Mutations in an antibody Fv modelled against curlin

Target, curlin from Microbulbifer sp. A4B17: MMKNIAPLSAGTALAIISHGAIADSNTATVYQEGISNTATAVQSDPTATNNTIDQTQIGDNNTSYAEQSANSDGGTIIHIQTGDMNNAESYQDNSVGAYIEINQGDNNQYVFTNQSFIDGSSMSITQDGDGQTAIANQVGTANIGNIFQ

Starting Fv: VH: EVQLQESGPSLVKPSQTLSLTCSVTGDSITNRYQSWIRKFPGNKLEYMGYISTKGSTYYHPSLKSRISITRDTSKNQHYLQLSSVTTEDTATYYCANGDLEYWGEGTLVTVSA VL: DIVLTQSPATLSVTPGDSVSLSCRASQSVRKKFHWYQQKSHESPRLLIKYAFMLDSGIPSRFSGSGSGTDFTLSINSVETEDFGMYFCQQNYNYPFTFGGGTKLEIK

Predicted structure:
């Protein structure tokens, strides 16, 4: 389940939802520092295997949701939030070797990412300003997406 | 421009195997997942399954014992086989890419004695 | 299976009217929800993906909203080319499912 547990502050919420079968080999790691942060990692589908979720929240009132669901194999979702009131939401399913990395460095930012029906595609999103929104959907093989705001 | 076209018989007898071909132009079938959808009389749509860029398949649970999706990457074609058909399999069959952005024209297949 | 219920079944309008079509999911599909148009004798055409993203080449009079269980497709100032069937679809959980459709027809 969770391997790297940080000290929790008052009002900080942690939810790691995993379904481990012997061959699944999914990993979810969460680090939280600050007040009223929420991190949710979902890897509970029996067909989700060899996936990694890594969520880091440093600041207040951040929300991080990452889900690797049906037929997600070898996927990686990384959410790094170093500010306040940021929201990151990422999905991987029906995919092999999909990669998402989200960096939110300021406040009131939103990102939505989806990778479905893909092999080997990656998305990197960096938001460095207030109130920015990024929305990314990838399909197809070996696509690389970068967003800098 | 990506184009998909279904081909195969329009009439199949009960208990036989329905076989359809999807021919794809404008992109390689190894670049995107490929799927089959059917539309029954009365406007009911059913997602039948897909084949991935690596050849792995997913099938609708109700069809799993009767369906096969295969491909020939050298011809840029993928195929639907549905065995032991009944009149309830009468439908317009479509091929599409995995995210259902591009669809073929559809082919009506009637199952009747 | 996630059931998608579309309402109304039929919507009769005059060109120039603005309309909203509804689709309700039996359980949350978050934003993994899509809208298709199918005109007579044509294949389905993707309109809206992930509840709110307009597909390339779709006119801006179409828009989508919702998350979770309640979704709406809106058409601002219906044009004669817009008449036909509209289907919703989810790809959050297997099996992927479609709604029963809404027919948009001329009054």
């Amino acid at each position: 389940m969770m391997k790297n547990i940080a000290p929790l502050s008052a009002g900080t919420a942690l939810a790691i939802i995993s379904h481990g079968a012997i061959a699944d080999s999914n990993t979810a790691t969460v680090y939280q520092e600050g007040i009223s942060n929420t991190a949710t990692a979902v890897q509970s589908d029996p067909t989700a295997t060899n996936n990694t979720i890594d969520q880091t929240q440093i600041g207040d009132n951040n929300t991080s949701y990452a889900e690797q669901s049906a037929n997600s194999d070898g996927g990686t979702i990384i959410h790094i939030q170093t500010g306040d009131m940021n929201n990151a939401e990422s999905y991987q399913d029906n995919s092999v070797g999909a990669y998402i990395e989200i960096n939110q460095g300021d406040n009131n930012q939103y990102v939505f990412t989806n990778q479905s029906f893909i092999d080997g595609s990656s998305m990197s999103i960096t938001q460095d300003g207030d109130g920015q929104t990024a929305i990314a959907n990838q399909v197809g093989t070996a696509n690389i997406g970068n967003i800098f705001q | 421009e990506v184009q998909l076209q279904e081909s195969g018989p329009s009439l199949v007898k009960p208990s036989q195997t329905l076989s359809l071909t999807c021919s794809v132009t404008g992109d390689s079938i190894t670049n995107r997942y490929q799927s089959w959808i059917r539309k029954f009389p009365g406007n009911k749509l059913e997602y039948m399954g897909y084949i991935s860029t690596k050849g792995s398949t997913y099938y609708h649970p109700s069809l799993k014992s009767r369906i096969s999706i295969t491909r020939d990457t050298s011809k840029n074609q993928h195929y639907l086989q549905l065995s032991s058909v009944t009149t309830e399999d009468t439908a317009t069959y479509y091929c599409a890419n995995g995210d259902l952005e591009y669809w073929g024209e559809g082919t009506l297949v009637t199952v009747s004695a | 299976d996630i059931v998608l219920t579309q309402s109304p079944a039929t919507l009769s309008v005059t060109p120039g009217d603005s309309v909203s079509l509804s689709c309700r999911a039996s359980q949350s599909v978050r934003k993994k929800f899509h809208w298709y148009q199918q005109k007579s004798h044509e294949s389905p055409r993707l309109l809206i993906k992930y509840a709110f993203m307009l597909d390339s080449g779709i006119p801006s009079r179409f828009s989508g909203s919702g998350s979770g269980t309640d979704f709406t497709l809106s058409i601002n100032s219906v044009e004669t080319e817009d008449f036909g069937m509209y289907f919703c679809q989810q790809n959050y959980n297997y099996p992927f499912t479609f709604g029963g459709g809404t027919k948009l027809e001329i009054k």

The site spans several strands and their adjoining loops. It mixes acidic target residues (E67, E89, D93, D119) with aromatics (Y65, Y91, F112, F117) and small polar side chains (N71, N94, N114, S116). Binder residues are marked heavy-chain or light-chain, unmarked residues belong to the target, and numbering is sequential along each chain. All structures, and all verdicts on whether binding rises, falls or holds, are computed rather than measured.

Variant 1 is heavy-chain G to L at position 98, in CDR-H3. Relative to the starting design, it is predicted to strongly disfavor complex formation. The glycine only grazes F117, and with leucine the complex cannot be modelled reliably. There may be too little room for a side chain, or the loop may need glycine's flexibility.

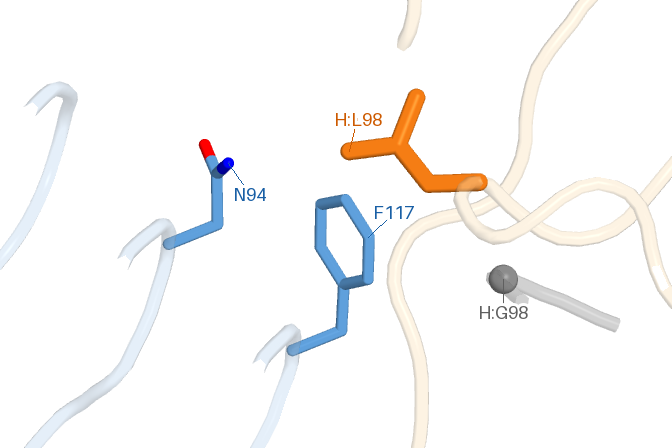
Heavy-chain G to L at position 98 beside N94 and F117, with the old side chain gray, the new one orange and target residues blue. Throughout, dashed lines are the polar contacts of just the one model drawn; some don't hold up in repeat predictions, and the text doesn't count them.

Variant 2 is heavy-chain Y to L at position 50, in CDR-H2. It is predicted to hinder binding severely. The tyrosine hydrogen-bonds to N71 and N94 and rests against N94 and F117, while the leucine variant yields no dependable binding geometry. Leucine lacks both hydroxyl and ring, and either loss could matter.

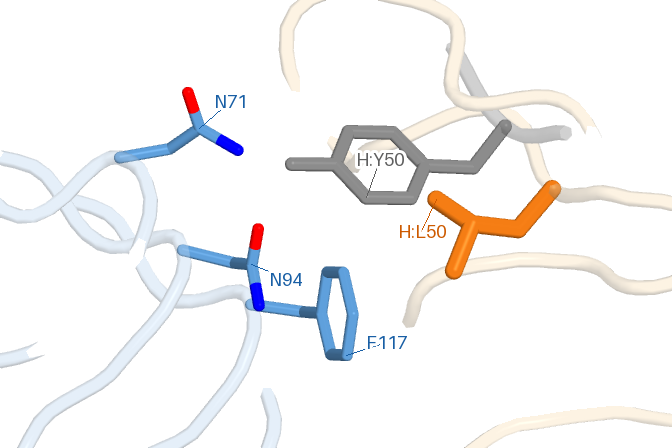
Heavy-chain Y to L at position 50, with N71, N94 and F117.

Variant 3 is light-chain Y to R at position 92, in CDR-L3. This Fv is expected to bind more tightly. The tyrosine touches and hydrogen-bonds to E67, whereas arginine forms a salt bridge with E67 and a hydrogen bond to Y65. A positive charge probably suits the carboxylate better than a neutral hydroxyl does. This variant becomes the incumbent, the design on which further mutations are made.

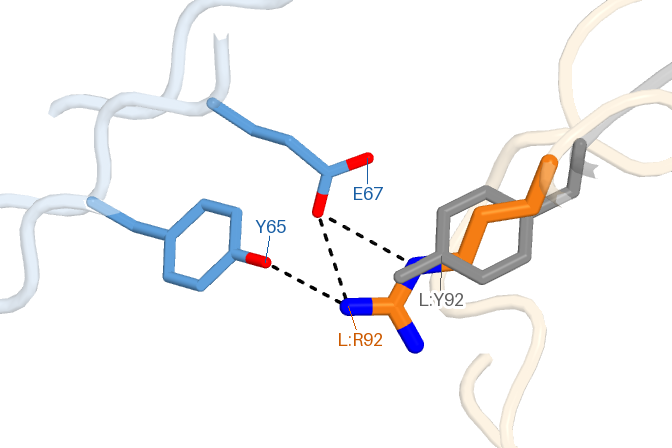
Light-chain Y to R at position 92, with Y65 and E67.

Variant 4 combines heavy-chain K to R at position 54 and heavy-chain Y to F at position 58, both in CDR-H2. Relative to the incumbent, the pair is computed to favor complex formation. Where lysine scarcely reaches D119, arginine salt-bridges to it and lies against both it and V96. The phenylalanine settles against N71, which the tyrosine only brushed.

Nearby, heavy-chain T53 gains packing with D119, and heavy-chain D99 with F117 and V139. Heavy-chain R32 loses its packing with V139, and heavy-chain Y33 loses its I118 contact and its hydrogen bond to D119. The salt bridge is a plausible contributor, but neither mutation is tested alone. Both carry forward.

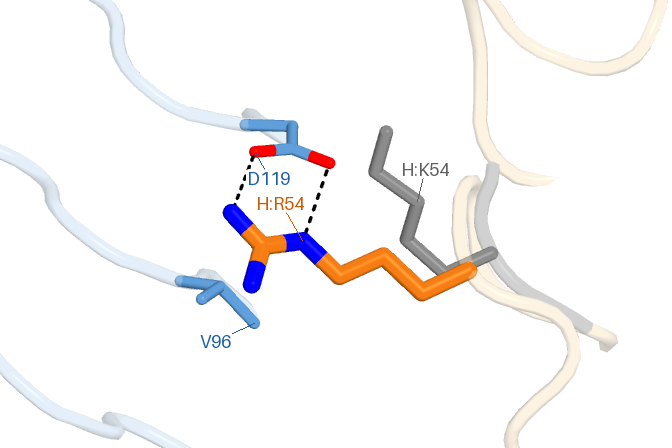
Heavy-chain K to R at position 54, with V96 and D119.

Variant 5 is light-chain Y to F at position 94, in CDR-L3. For this binder it is predicted to be binding-neutral. Although the tyrosine contacts A70, N71 and N94 in the starting model, it has no stable contact in the incumbent, and phenylalanine makes none either. The hydroxyl seems dispensable, and the incumbent stays.

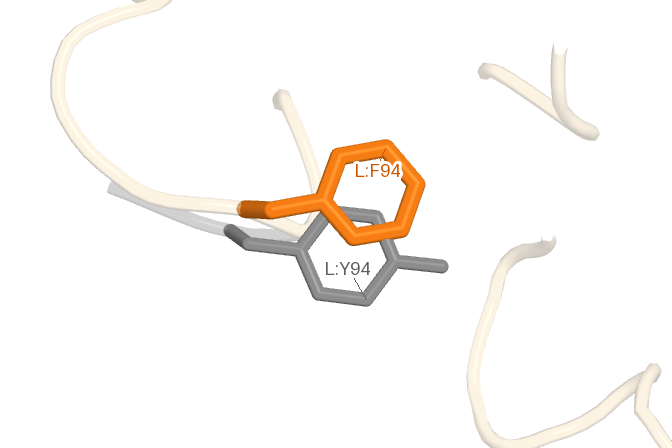
Light-chain Y to F at position 94, with no target residue near enough to draw.

Variant 6 pairs heavy-chain R to S at position 32, in CDR-H1, with light-chain Y to F at position 50, in CDR-L2. It is expected to bind much like the incumbent. The arginine skims V139 and G140, and the serine skims T141. Phenylalanine keeps the ring's packing against F112, N114 and N137 but drops the hydrogen bond to N114. Heavy-chain N31 also loses its backbone-to-backbone bond with T141. These losses appear tolerable, but neither mutation is kept.

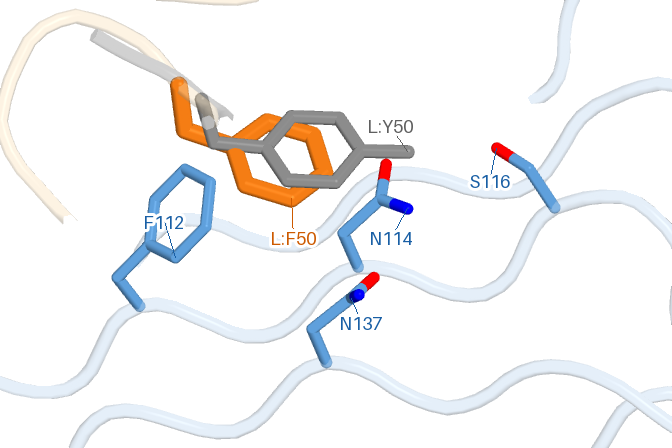
Light-chain Y to F at position 50, with F112, N114, S116 and N137.

Variant 7 is heavy-chain Y to E at position 33, in CDR-H1. In the model it strongly disfavors complex formation. The tyrosine hydrogen-bonds to the N94 backbone and lies against N94 and F117, while glutamate retains only F117. Hydrogen bonds from heavy-chain N31 to T141 and heavy-chain T53 to D119 also vanish, though light-chain M53 gains contact with F112. Removing a ring and adding negative charge near D119 may both be costly.

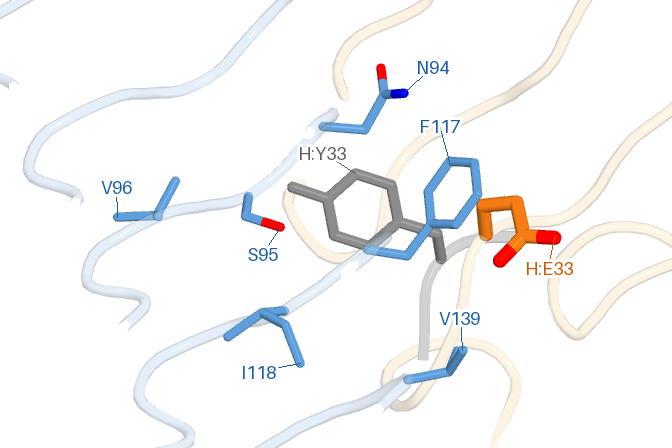
Heavy-chain Y to E at position 33, with N94, S95, V96, F117, I118 and V139.

Variant 8 is heavy-chain N to E at position 31, in CDR-H1. It is computed to be binding-neutral. Both residues hold T141 through backbone hydrogen bonds, which likely explains the tolerance. Glutamate adds packing against T141 without evident benefit and is not adopted.

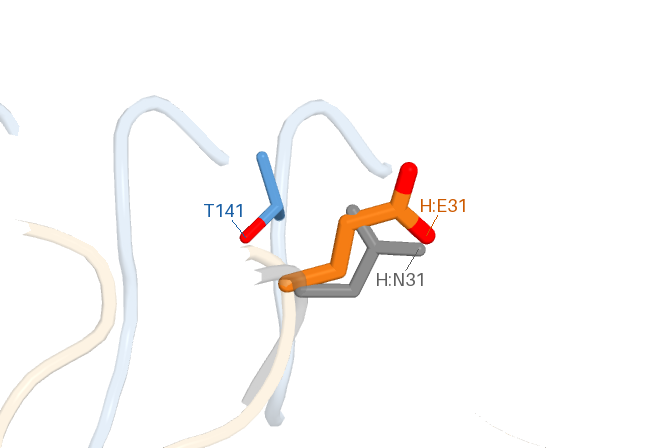
Heavy-chain N to E at position 31, with T141.

Variant 9 is light-chain R to F at position 30, in CDR-L1. This Fv is predicted to bind far more loosely. Phenylalanine sits against Y65 and Y91 as arginine does, but cannot make the salt bridge with E89 or the hydrogen bond to Y91. Light-chain R92 also loses its bond to Y65. Packing alone appears insufficient here.

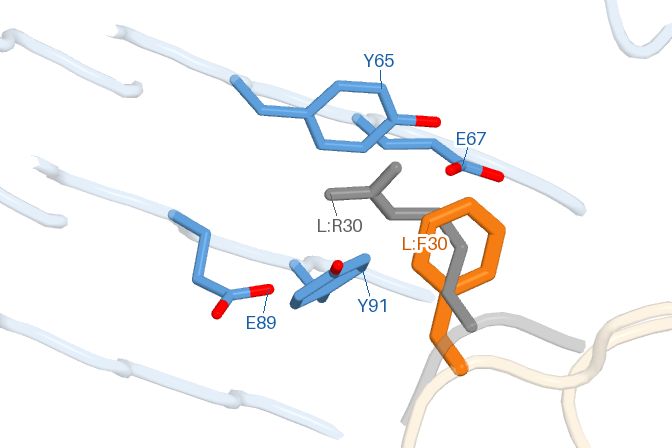
Light-chain R to F at position 30, with Y65, E67, E89 and Y91.

Variant 10 joins heavy-chain G to N at position 98 with light-chain Y to F at position 50. Relative to the incumbent, the pair is predicted to disfavor complex formation. Asparagine presses against F117, which glycine hardly meets, and phenylalanine again keeps its packing while giving up the N114 hydrogen bond. Since variant 6 tolerates that phenylalanine, suspicion falls on the asparagine, although this pair cannot settle it.

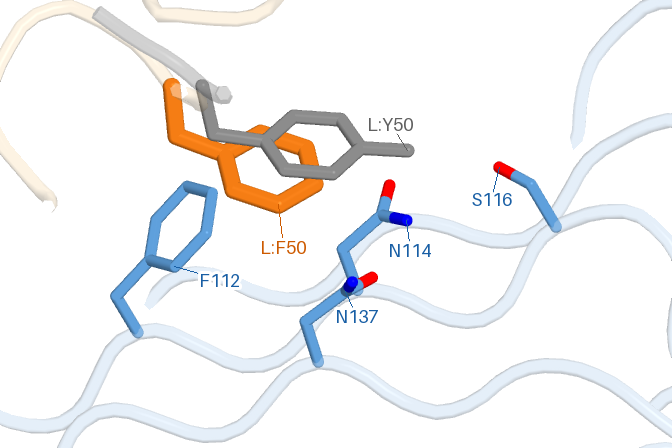
Light-chain Y to F at position 50, shown among F112, N114, S116 and N137.

Variant 11 is light-chain Y to F at position 50 alone. It is expected neither to help nor to hinder binding. The ring still covers F112, N114 and N137, so the lost hydrogen bond to N114 seems to count for little. That points to the heavy-chain asparagine as the liability in variant 10. The incumbent keeps its tyrosine.

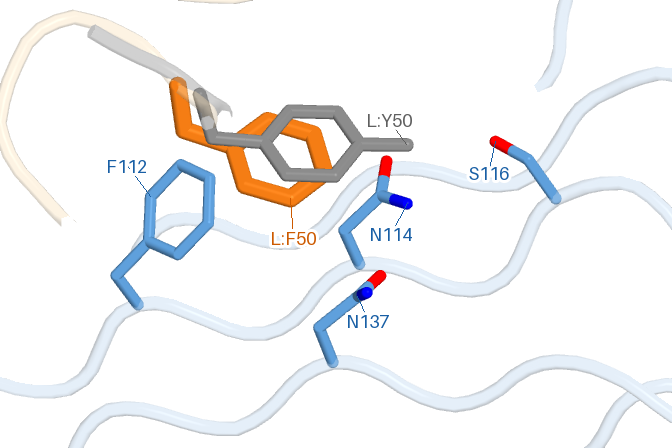
Light-chain Y to F at position 50, beside F112, N114, S116 and N137.

Variant 12 combines heavy-chain Y to E at position 33 with light-chain N to Q at position 91, in CDR-L3. It is modelled as binding more loosely. Glutamate again forfeits the N94 contacts, while glutamine hydrogen-bonds to D93 and S116 where asparagine merely brushed F117. Light-chain Y50 gains a bond to S116 and light-chain M53 gains contact with F112. Light-chain F96 loses F117, and heavy-chain N31 loses its backbone-to-backbone bond. The setback is smaller than in variant 7, suggesting partial compensation by glutamine, but the pair is dropped.

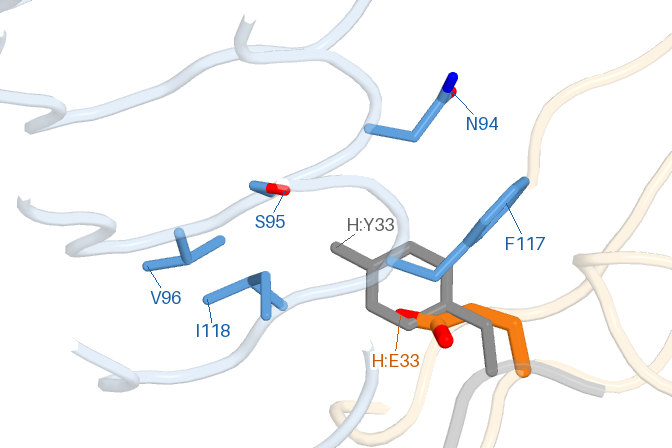
Heavy-chain Y to E at position 33, with N94, S95, V96, F117 and I118.

Variant 13 is light-chain N to Q at position 91 alone. Relative to the incumbent, it is predicted to favor complex formation. The extra methylene apparently lets the amide reach D93 and S116, replacing a glancing F117 contact with hydrogen bonds. Light-chain Y50 again bonds to S116, and these gains seem to outweigh the lost backbone-to-backbone bond between heavy-chain N31 and T141. This becomes the incumbent.

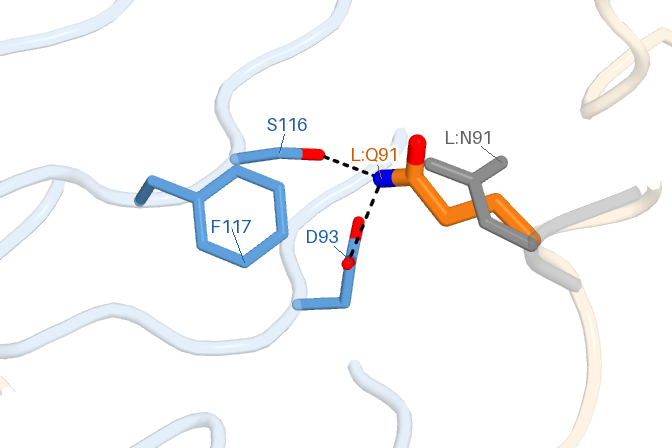
Light-chain N to Q at position 91, with D93, S116 and F117.

Variant 14 repeats light-chain Y to F at position 94 on the new incumbent. It is computed to be binding-neutral. Tyrosine only skirts A70 and phenylalanine holds no lasting contact, so there is probably little to lose. The mutation is not kept.

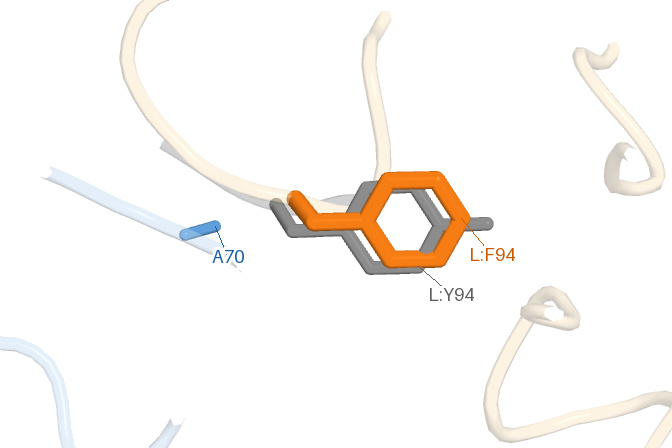
Light-chain Y to F at position 94, with A70.

Variant 15 is heavy-chain G to N at position 98 alone. This Fv is expected to bind more loosely. Asparagine makes fuller contact with F117 than glycine does, so the contacts do not explain the decline. Together with the leucine result, it suggests a tight space or a backbone shape that suits glycine.

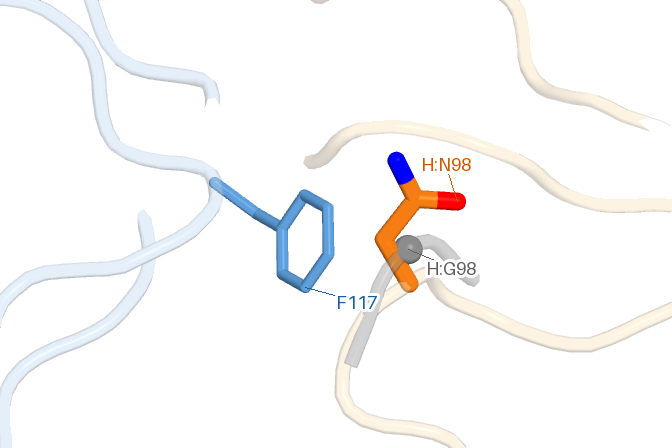
Heavy-chain G to N at position 98, with F117.

The best design overall is variant 13: VH: EVQLQESGPSLVKPSQTLSLTCSVTGDSITNRYQSWIRKFPGNKLEYMGYISTRGSTFYHPSLKSRISITRDTSKNQHYLQLSSVTTEDTATYYCANGDLEYWGEGTLVTVSA VL: DIVLTQSPATLSVTPGDSVSLSCRASQSVRKKFHWYQQKSHESPRLLIKYAFMLDSGIPSRFSGSGSGTDFTLSINSVETEDFGMYFCQQQRNYPFTFGGGTKLEIK

It carries heavy-chain R54 and F58 and light-chain Q91 and R92, and is predicted to bind far better than the starting Fv, with a confidently modelled interface.

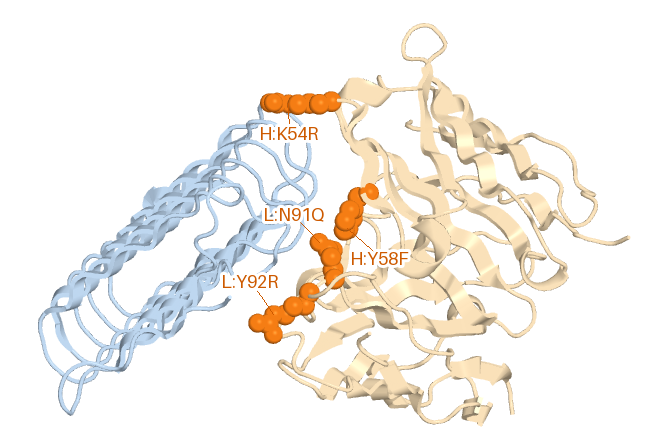
The final complex, with the target pale blue, the binder pale orange and side chains that differ from the start as orange spheres.

Against this target, the predictions favor positive side chains facing the acidic residues: light-chain R92 at E67, light-chain R30 at E89 and, tested only alongside heavy-chain F58, heavy-chain R54 at D119. Light-chain K31 and K32 add untested salt bridges to E89 and D93. The predictions also favor tyrosines at heavy-chain positions 33 and 50, which combine packing and hydrogen bonding around N94 and F117, and an amide at light-chain position 91 long enough to reach D93 and S116. Heavy-chain position 31 accepts glutamate, and light-chain positions 50 and 94 accept phenylalanine in the backgrounds tried, without gain. The changes to avoid are replacing heavy-chain G98 with something larger, giving up either of those heavy-chain tyrosines for a nonaromatic residue, and trading the charge of light-chain R30 for packing alone.